# Minibinder mutations against a DUF4258 domain-containing protein

The binder covers a face of the target made of several β-strands, their adjoining loops and the edge of a helix near the N-terminus. Leucine, valine, isoleucine and phenylalanine side chains lie across this surface, among threonines and charged residues. The target is a DUF4258 domain-containing protein from the Microgenomates group, and the sequence used may be just one domain of it.

Target sequence: MKIIYTKHAEEKLGTKEAKKFRITKSKIEIITKKPITQENLATGLVRAFGLVDEFRSLCIVYKKENGKIKIITFFPAEKGRYENKILS

Starting binder sequence: MKVEDKSAEKSLKKIYKKYKKSGNKEMLELYKKFKKLLKKADKIKKITEDEEDELYYIIYDLFNEMLNFNPGNQDEVKKEYKKLKKLVDKILKQ

The binder is a helical miniprotein of 94 residues that meets the target mainly through its third helix. All structures and effects on binding here are model predictions, with no experiment behind them. Each design adds a mutation to the incumbent, meaning the best design so far, and is compared with it. The starting binder is the first incumbent.

## 1. Ser7Gln

With Ser7Gln, the binder is about as likely to bind as before, by the model. Ser7, in the first helix, hydrogen bonds to the target's Glu39 and Arg47. The longer glutamine gives up those bonds and simply rests against Glu39. Elsewhere, binder Asn68 picks up packing on target Glu78, while binder Asp61 and Asn64 lose contacts with target Phe75 and Tyr82, respectively. The serine's hydrogen bonds appear dispensable, and the incumbent stays.

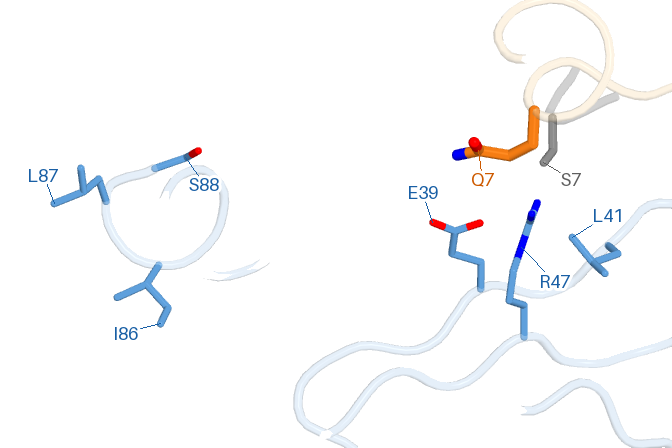
Ser7Gln near target Glu39, Leu41 and Arg47, with the old side chain in gray, the new one in orange and target residues in blue. Here and below, any dashes link polar atoms that lie close in one sampled model; the discussion ignores those that don't recur across predictions.

## 2. Asp61Thr

The model rates Asp61Thr far less likely to bind. In the third helix, Asp61 forms a salt bridge with the target's Lys12, hydrogen bonds to its Thr73 and packs against its Phe75. Threonine has no charge to offer the lysine and branches close to the backbone, so it probably cannot fill the same role. The variant has no reliable pose from which to read new contacts, and it is dropped.

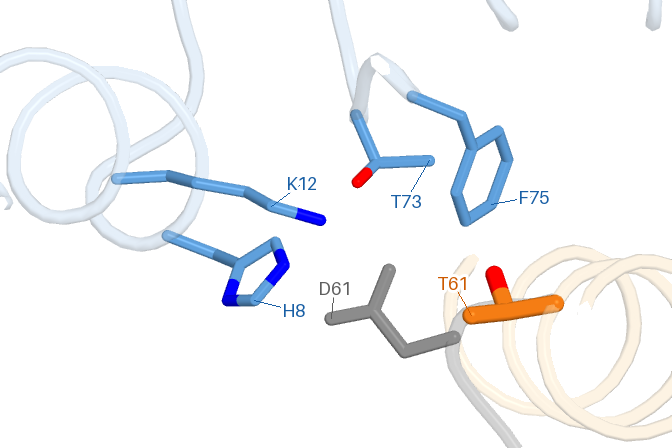
Asp61Thr with target His8, Lys12, Thr73 and Phe75.

## 3. Lys2Gly

Lys2Gly leaves the predicted chance of binding about the same. Lys2 lies in the binder's N-terminal loop and only grazes target Ala42 and Thr43, and glycine still brushes Ala42. A side chain so loosely engaged seems to contribute little. The incumbent is unchanged.

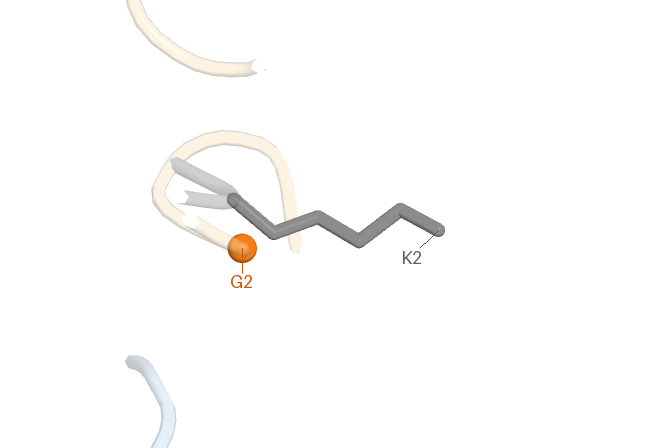
Lys2Gly, with no target residue near enough to be drawn.

## 4. Asp61Leu

Asp61Leu makes binding far less likely, by the model. Leucine resembles aspartate in outline and could in principle pack on target Phe75, but it can neither pair with Lys12 nor hydrogen bond to Thr73. No dependable pose emerges. Together with the threonine result, this suggests that the site needs aspartate's polar contacts, and Asp61 stays.

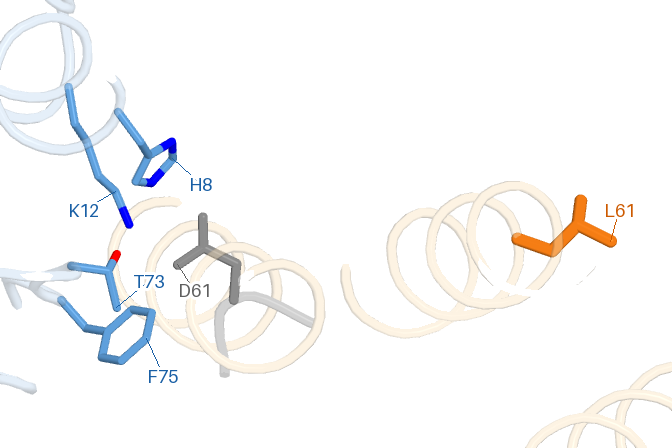
Asp61Leu laid onto the earlier design's pose, with target His8, Lys12, Thr73 and Phe75.

## 5. Tyr56Asp

A binder carrying Tyr56Asp is predicted to be less likely to bind. Tyr56, in the third helix, lays its ring against the target's Thr43 and Leu45. Aspartate removes that broad surface and would put a charge beside a hydrophobic side chain, either of which could account for the loss. The model cannot place this variant with confidence, and the tyrosine is retained.

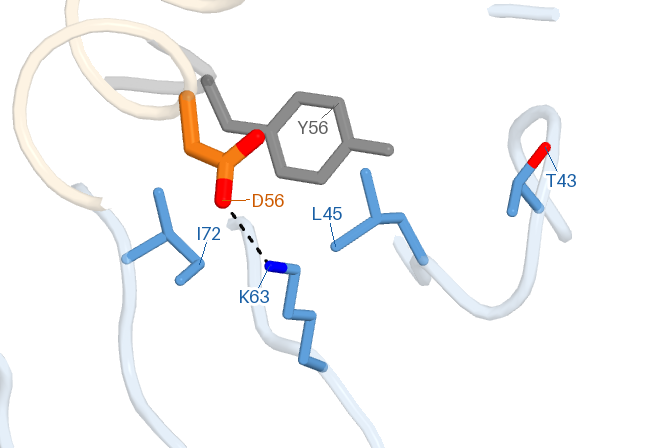
Tyr56Asp with target Thr43, Leu45, Lys63 and Ile72.

## 6. Phe63Met

By the model, Phe63Met makes no real difference to the likelihood of binding. Although position 63 belongs to the binder's third helix, neither phenylalanine nor methionine keeps up a contact with the target. Nearby, binder Tyr60 gains packing on target Phe75 without evident benefit. This exchange of hydrophobic residues is tolerated but not adopted.

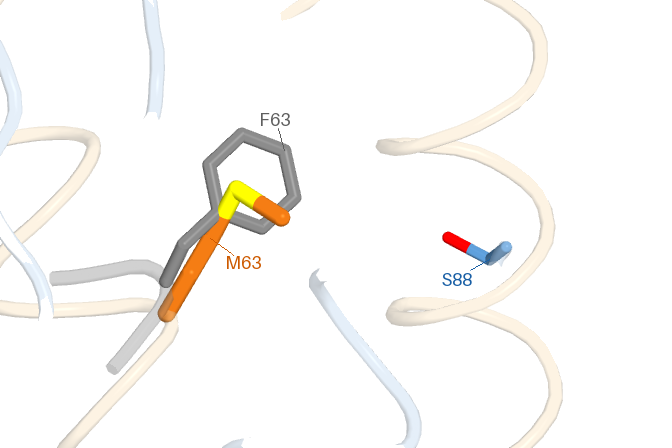
Phe63Met with target Ser88.

## 7. Glu49Asp

Glu49Asp is predicted to be about as likely to bind as the incumbent. Glu49, near the start of the third helix, forms a salt bridge with target Lys70 while sitting close to the like charge of target Glu65. The shorter aspartate loses the bridge and remains near Glu65, which binder Asp53 now also approaches. That particular salt bridge therefore seems to matter little. The incumbent stands.

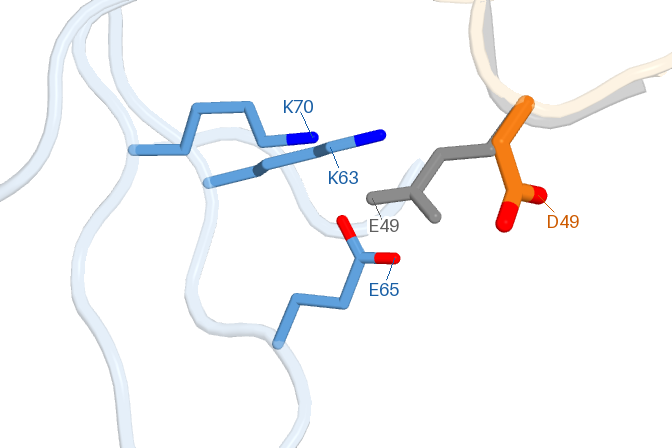
Glu49Asp with target Lys63, Glu65 and Lys70.

## 8. Asp61Glu

With Asp61Glu, the binder becomes far less likely to bind, according to the model. Glutamate keeps the negative charge and adds just one methylene group, yet it too yields no trustworthy pose. Charge alone is evidently insufficient. A reading that fits threonine, leucine and glutamate alike is that the site needs a carboxylate at aspartate's reach, able to meet target Lys12 and Thr73 together. Asp61 is kept.

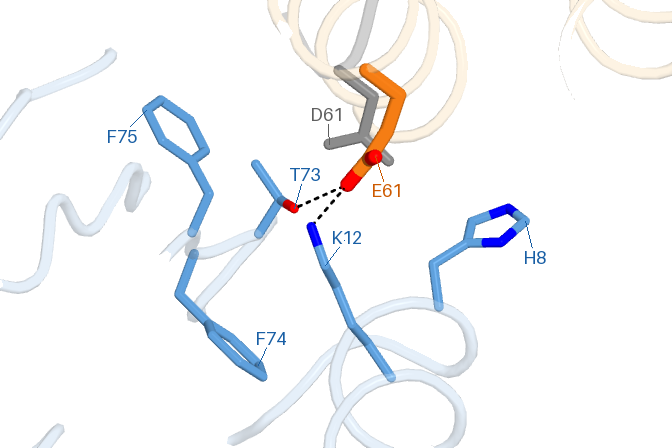
Asp61Glu with target His8, Lys12, Thr73, Phe74 and Phe75.

## 9. Asp5Phe

The modelled likelihood of binding holds roughly steady with Asp5Phe. Asp5, in the N-terminal loop, packs on target Ala42 and hydrogen bonds to its backbone, whereas phenylalanine finds no lasting partner. The pose shifts: binder Ser7 loses its hydrogen bonds and Asp53 leaves target Thr6, while binder Tyr60 packs on target Leu87 and Phe63 on target Ile86 and Leu87. The new hydrophobic packing may offset the losses. The mutation is not carried forward.

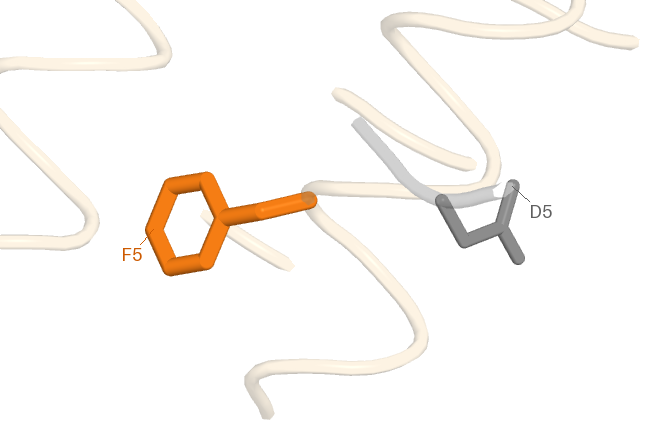
Asp5Phe with the old binder laid onto the new pose and no target residue close enough to be drawn.

## 10. Pro71Ser

Pro71Ser makes the binder more likely to bind, by the model. Position 71 lies in the loop between the third and fourth helices, and neither residue holds a contact with the target, so the contacts do not explain the gain. One possibility is that removing proline's backbone restraint lets the loop and its flanking helices settle more favorably. This design becomes the incumbent.

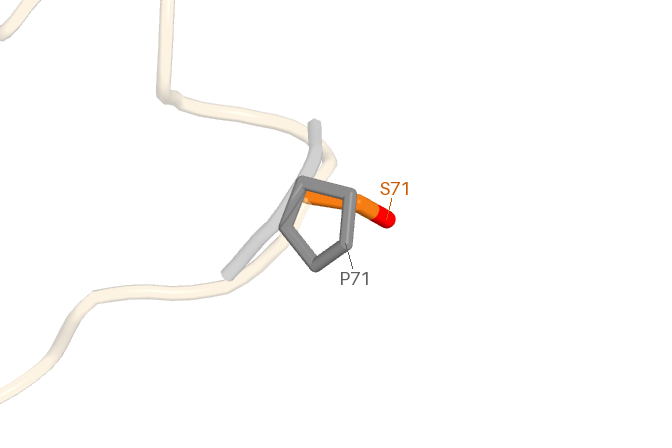
Pro71Ser, with no target residue near enough to be drawn.

## 11. Tyr57Gly

Adding Tyr57Gly gives a binder that the model finds more likely to bind. In the incumbent, Tyr57 on the third helix packs against target His8 and Thr73. Glycine only skims those residues and Ile72. One helical turn along, binder Asp61 gains a hydrogen bond to target His8 and packing on Lys12, though it stops packing on Phe75. The hydrogen bonds from binder Ser7 to target Glu39 and from binder Asn64 to target Tyr82 also go.

Glycine usually costs a helix some stability, so the gain suggests that the ring was in the way, and that removing it lets Asp61 engage its partners better. The new incumbent carries Tyr57Gly/Pro71Ser.

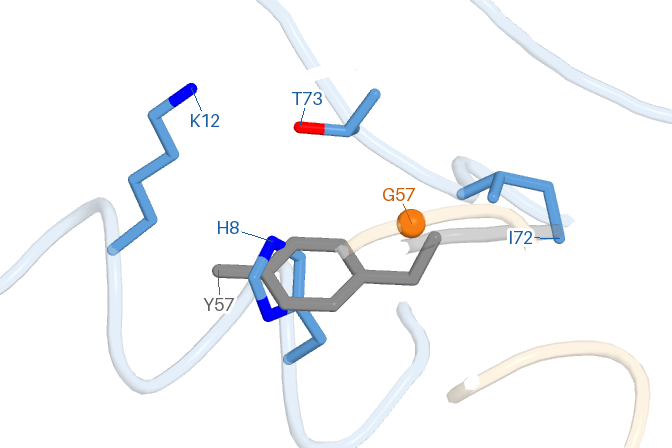
Tyr57Gly with target His8, Lys12, Ile72 and Thr73.

## 12. Asp89Gln

Asp89Gln leaves the binder less likely to bind, in the model's estimate. Neither side chain at this fourth-helix position has a steady contact with the target, yet the pose moves. Binder Lys33 forms a salt bridge with target Glu11, Tyr60 packs on target Leu87 and Asp61 on target His8, while binder Asp5 stops packing on target Ala42. No direct contact explains why this mutation moves the binder. Asp89 is retained.

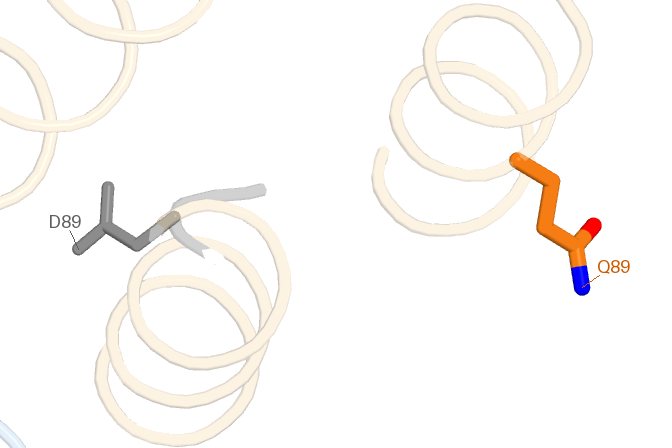
Asp89Gln with the old binder laid onto the new pose and no target residue close enough to be drawn.

## 13. Lys78Met

Binding is predicted to be less likely with Lys78Met. Lys78, in the fourth helix, has no regular target partner, while methionine packs on target Ile86. That hydrophobic contact comes with a shifted pose, in which binder Lys33 pairs with target Glu11, Ile58 packs on target His8 and Tyr60 on target Leu87. Binder Asp5 again loses its packing on target Ala42. The added contacts apparently fail to make up for the change in seating, and the incumbent stays.

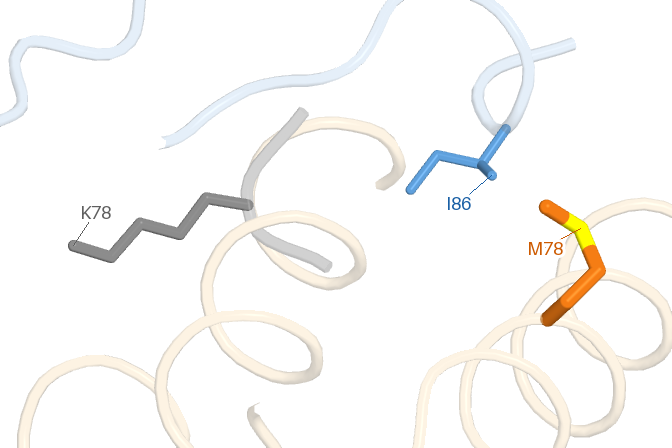
Lys78Met with target Ile86, the old binder laid onto the new pose.

## 14. Glu49Met

The model judges Glu49Met less likely to bind. In the current incumbent, Glu49 forms its salt bridge with target Lys63 and still lies near target Glu65. Methionine removes both the attraction and the repulsion, making only glancing contact with either residue. The pose shifts, with the same changes at binder Asp5, Lys33 and Ile58 as in the previous design, and binder Glu26 comes close to the like charge of target Glu17.

Aspartate was tolerated here in the starting binder even without a salt bridge, so a negative charge near the target's lysines may matter more than any specific pairing. Glu49 is kept.

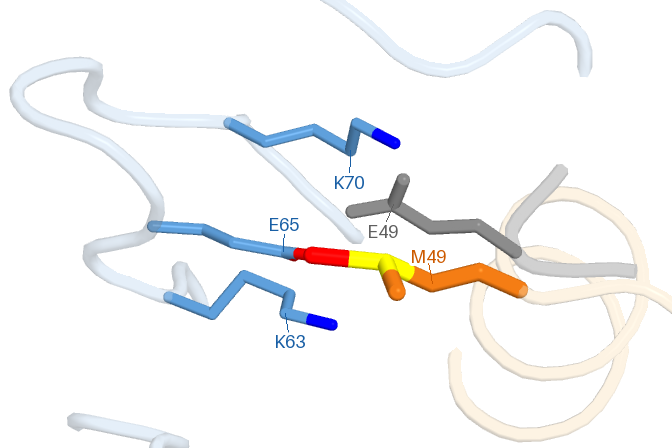
Glu49Met with target Lys63, Glu65 and Lys70.

## 15. Glu80Ser

Glu80Ser is neither more nor less likely to bind to any clear degree, by the model. Both glutamate and serine at this fourth-helix position lack a sustained target contact, consistent with the position having little role in the interface. The incumbent remains.

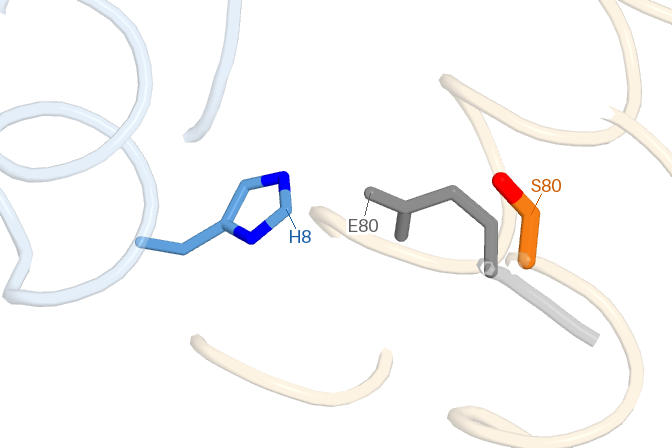
Glu80Ser with target His8.

## 16. Lys83Arg

With Lys83Arg, the computed chance of binding is essentially unchanged. Lys83, in the fourth helix, lightly touches target His8 and Glu11, and arginine reaches Glu11 to form a salt bridge. Ion pairs at the rim of an interface compete with water and often add little, which may be the case here. The mutation is not taken up.

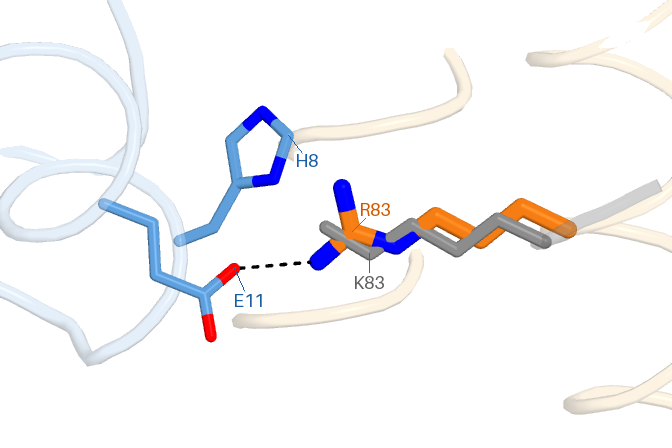
Lys83Arg with target His8 and Glu11.

## 17. Lys10Leu

Lys10Leu makes binding less likely, by the model. Position 10 is in the first helix and has no persistent target contact as lysine or leucine. The pose nevertheless shifts, with binder Lys33 pairing with target Glu11, Ile58 packing on target His8 and Asp53 on target Lys70. Binder Asp5 loses its packing on target Ala42. The effect is presumably indirect, and Lys10 stays.

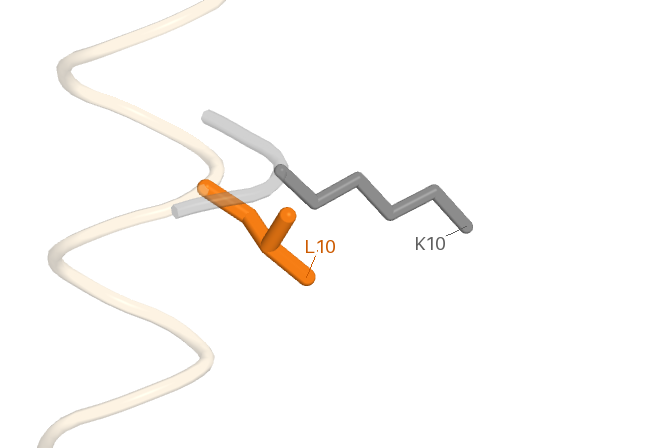
Lys10Leu with the old binder laid onto the new pose and no target residue close enough to be drawn.

## 18. Gly57Trp

The binder is less likely to bind with Gly57Trp, according to the model. Where glycine only skims the surface, tryptophan packs on target His8 and Ile72. Binder Asn64 regains its hydrogen bond to target Tyr82 and Asn68 packs on target Arg81, but binder Asp61 loses its packing on target Lys12. Both tyrosine and tryptophan fare worse than glycine, which supports the inference that a large ring here hinders the fit around Asp61. Gly57 is retained.

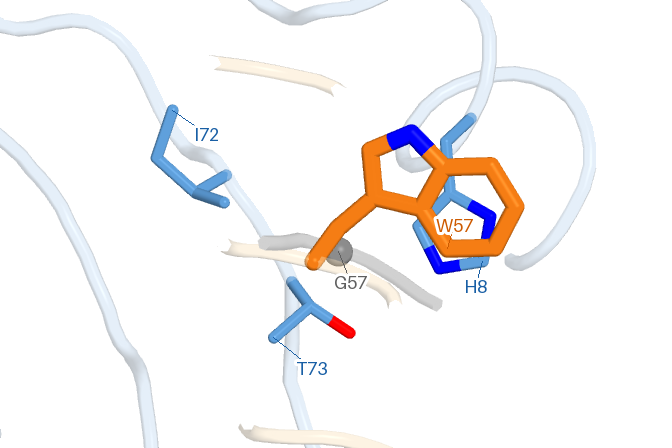
Gly57Trp with target His8, Ile72 and Thr73.

## The final design

The best design overall is Tyr57Gly/Pro71Ser. By the model it is far more likely to bind than the starting binder, and its interface is predicted with confidence.

Final binder sequence: MKVEDKSAEKSLKKIYKKYKKSGNKEMLELYKKFKKLLKKADKIKKITEDEEDELYGIIYDLFNEMLNFNSGNQDEVKKEYKKLKKLVDKILKQ

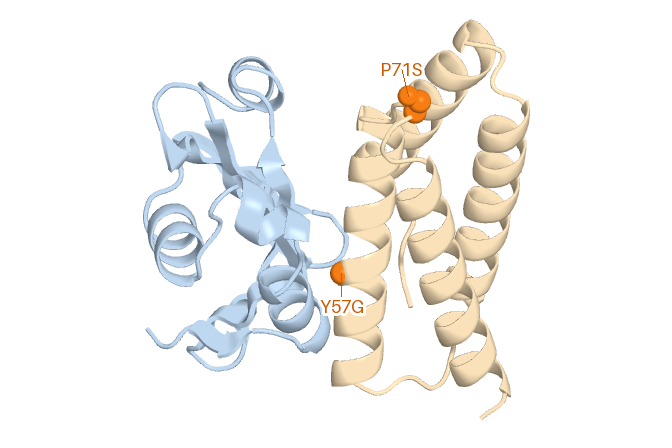
The whole final complex, with the target in pale blue, the binder in pale orange and the side chains that differ from the start as orange spheres.

## What the predictions favor on this target

The predictions favor an interface carried by the binder's third helix, above all by aspartate at position 61. In the final design it forms a salt bridge with target Lys12 and hydrogen bonds to His8 and Thr73, and even glutamate is a poor substitute. At position 57, glycine is preferred to a large aromatic residue. Position 56 favors tyrosine over aspartate, probably for the ring's packing on target Thr43 and Leu45.

Binder Tyr60 covers target Leu41, Leu45 and Val61 and hydrogen bonds to Thr43. Binder Asp53 pairs with target Lys63 and Lys70, Glu54 bonds to the backbone of target His8, and Asn64 rests on target Phe75. These four binder positions were never mutated, so their importance is inferred from contacts alone. An acidic residue appears to suit position 49, and serine is favored over proline in the loop at 71.

The predictions argue against replacing Asp61, putting a bulky ring at 57 or placing an acid at 56. Peripheral polar contacts, such as those of binder Asp5, Ser7 or an arginine at 83, seem to count for little. Positions outside the interface still call for care, since Lys10Leu, Lys78Met and Asp89Gln each remove a charge, shift the pose and lower the predicted likelihood of binding.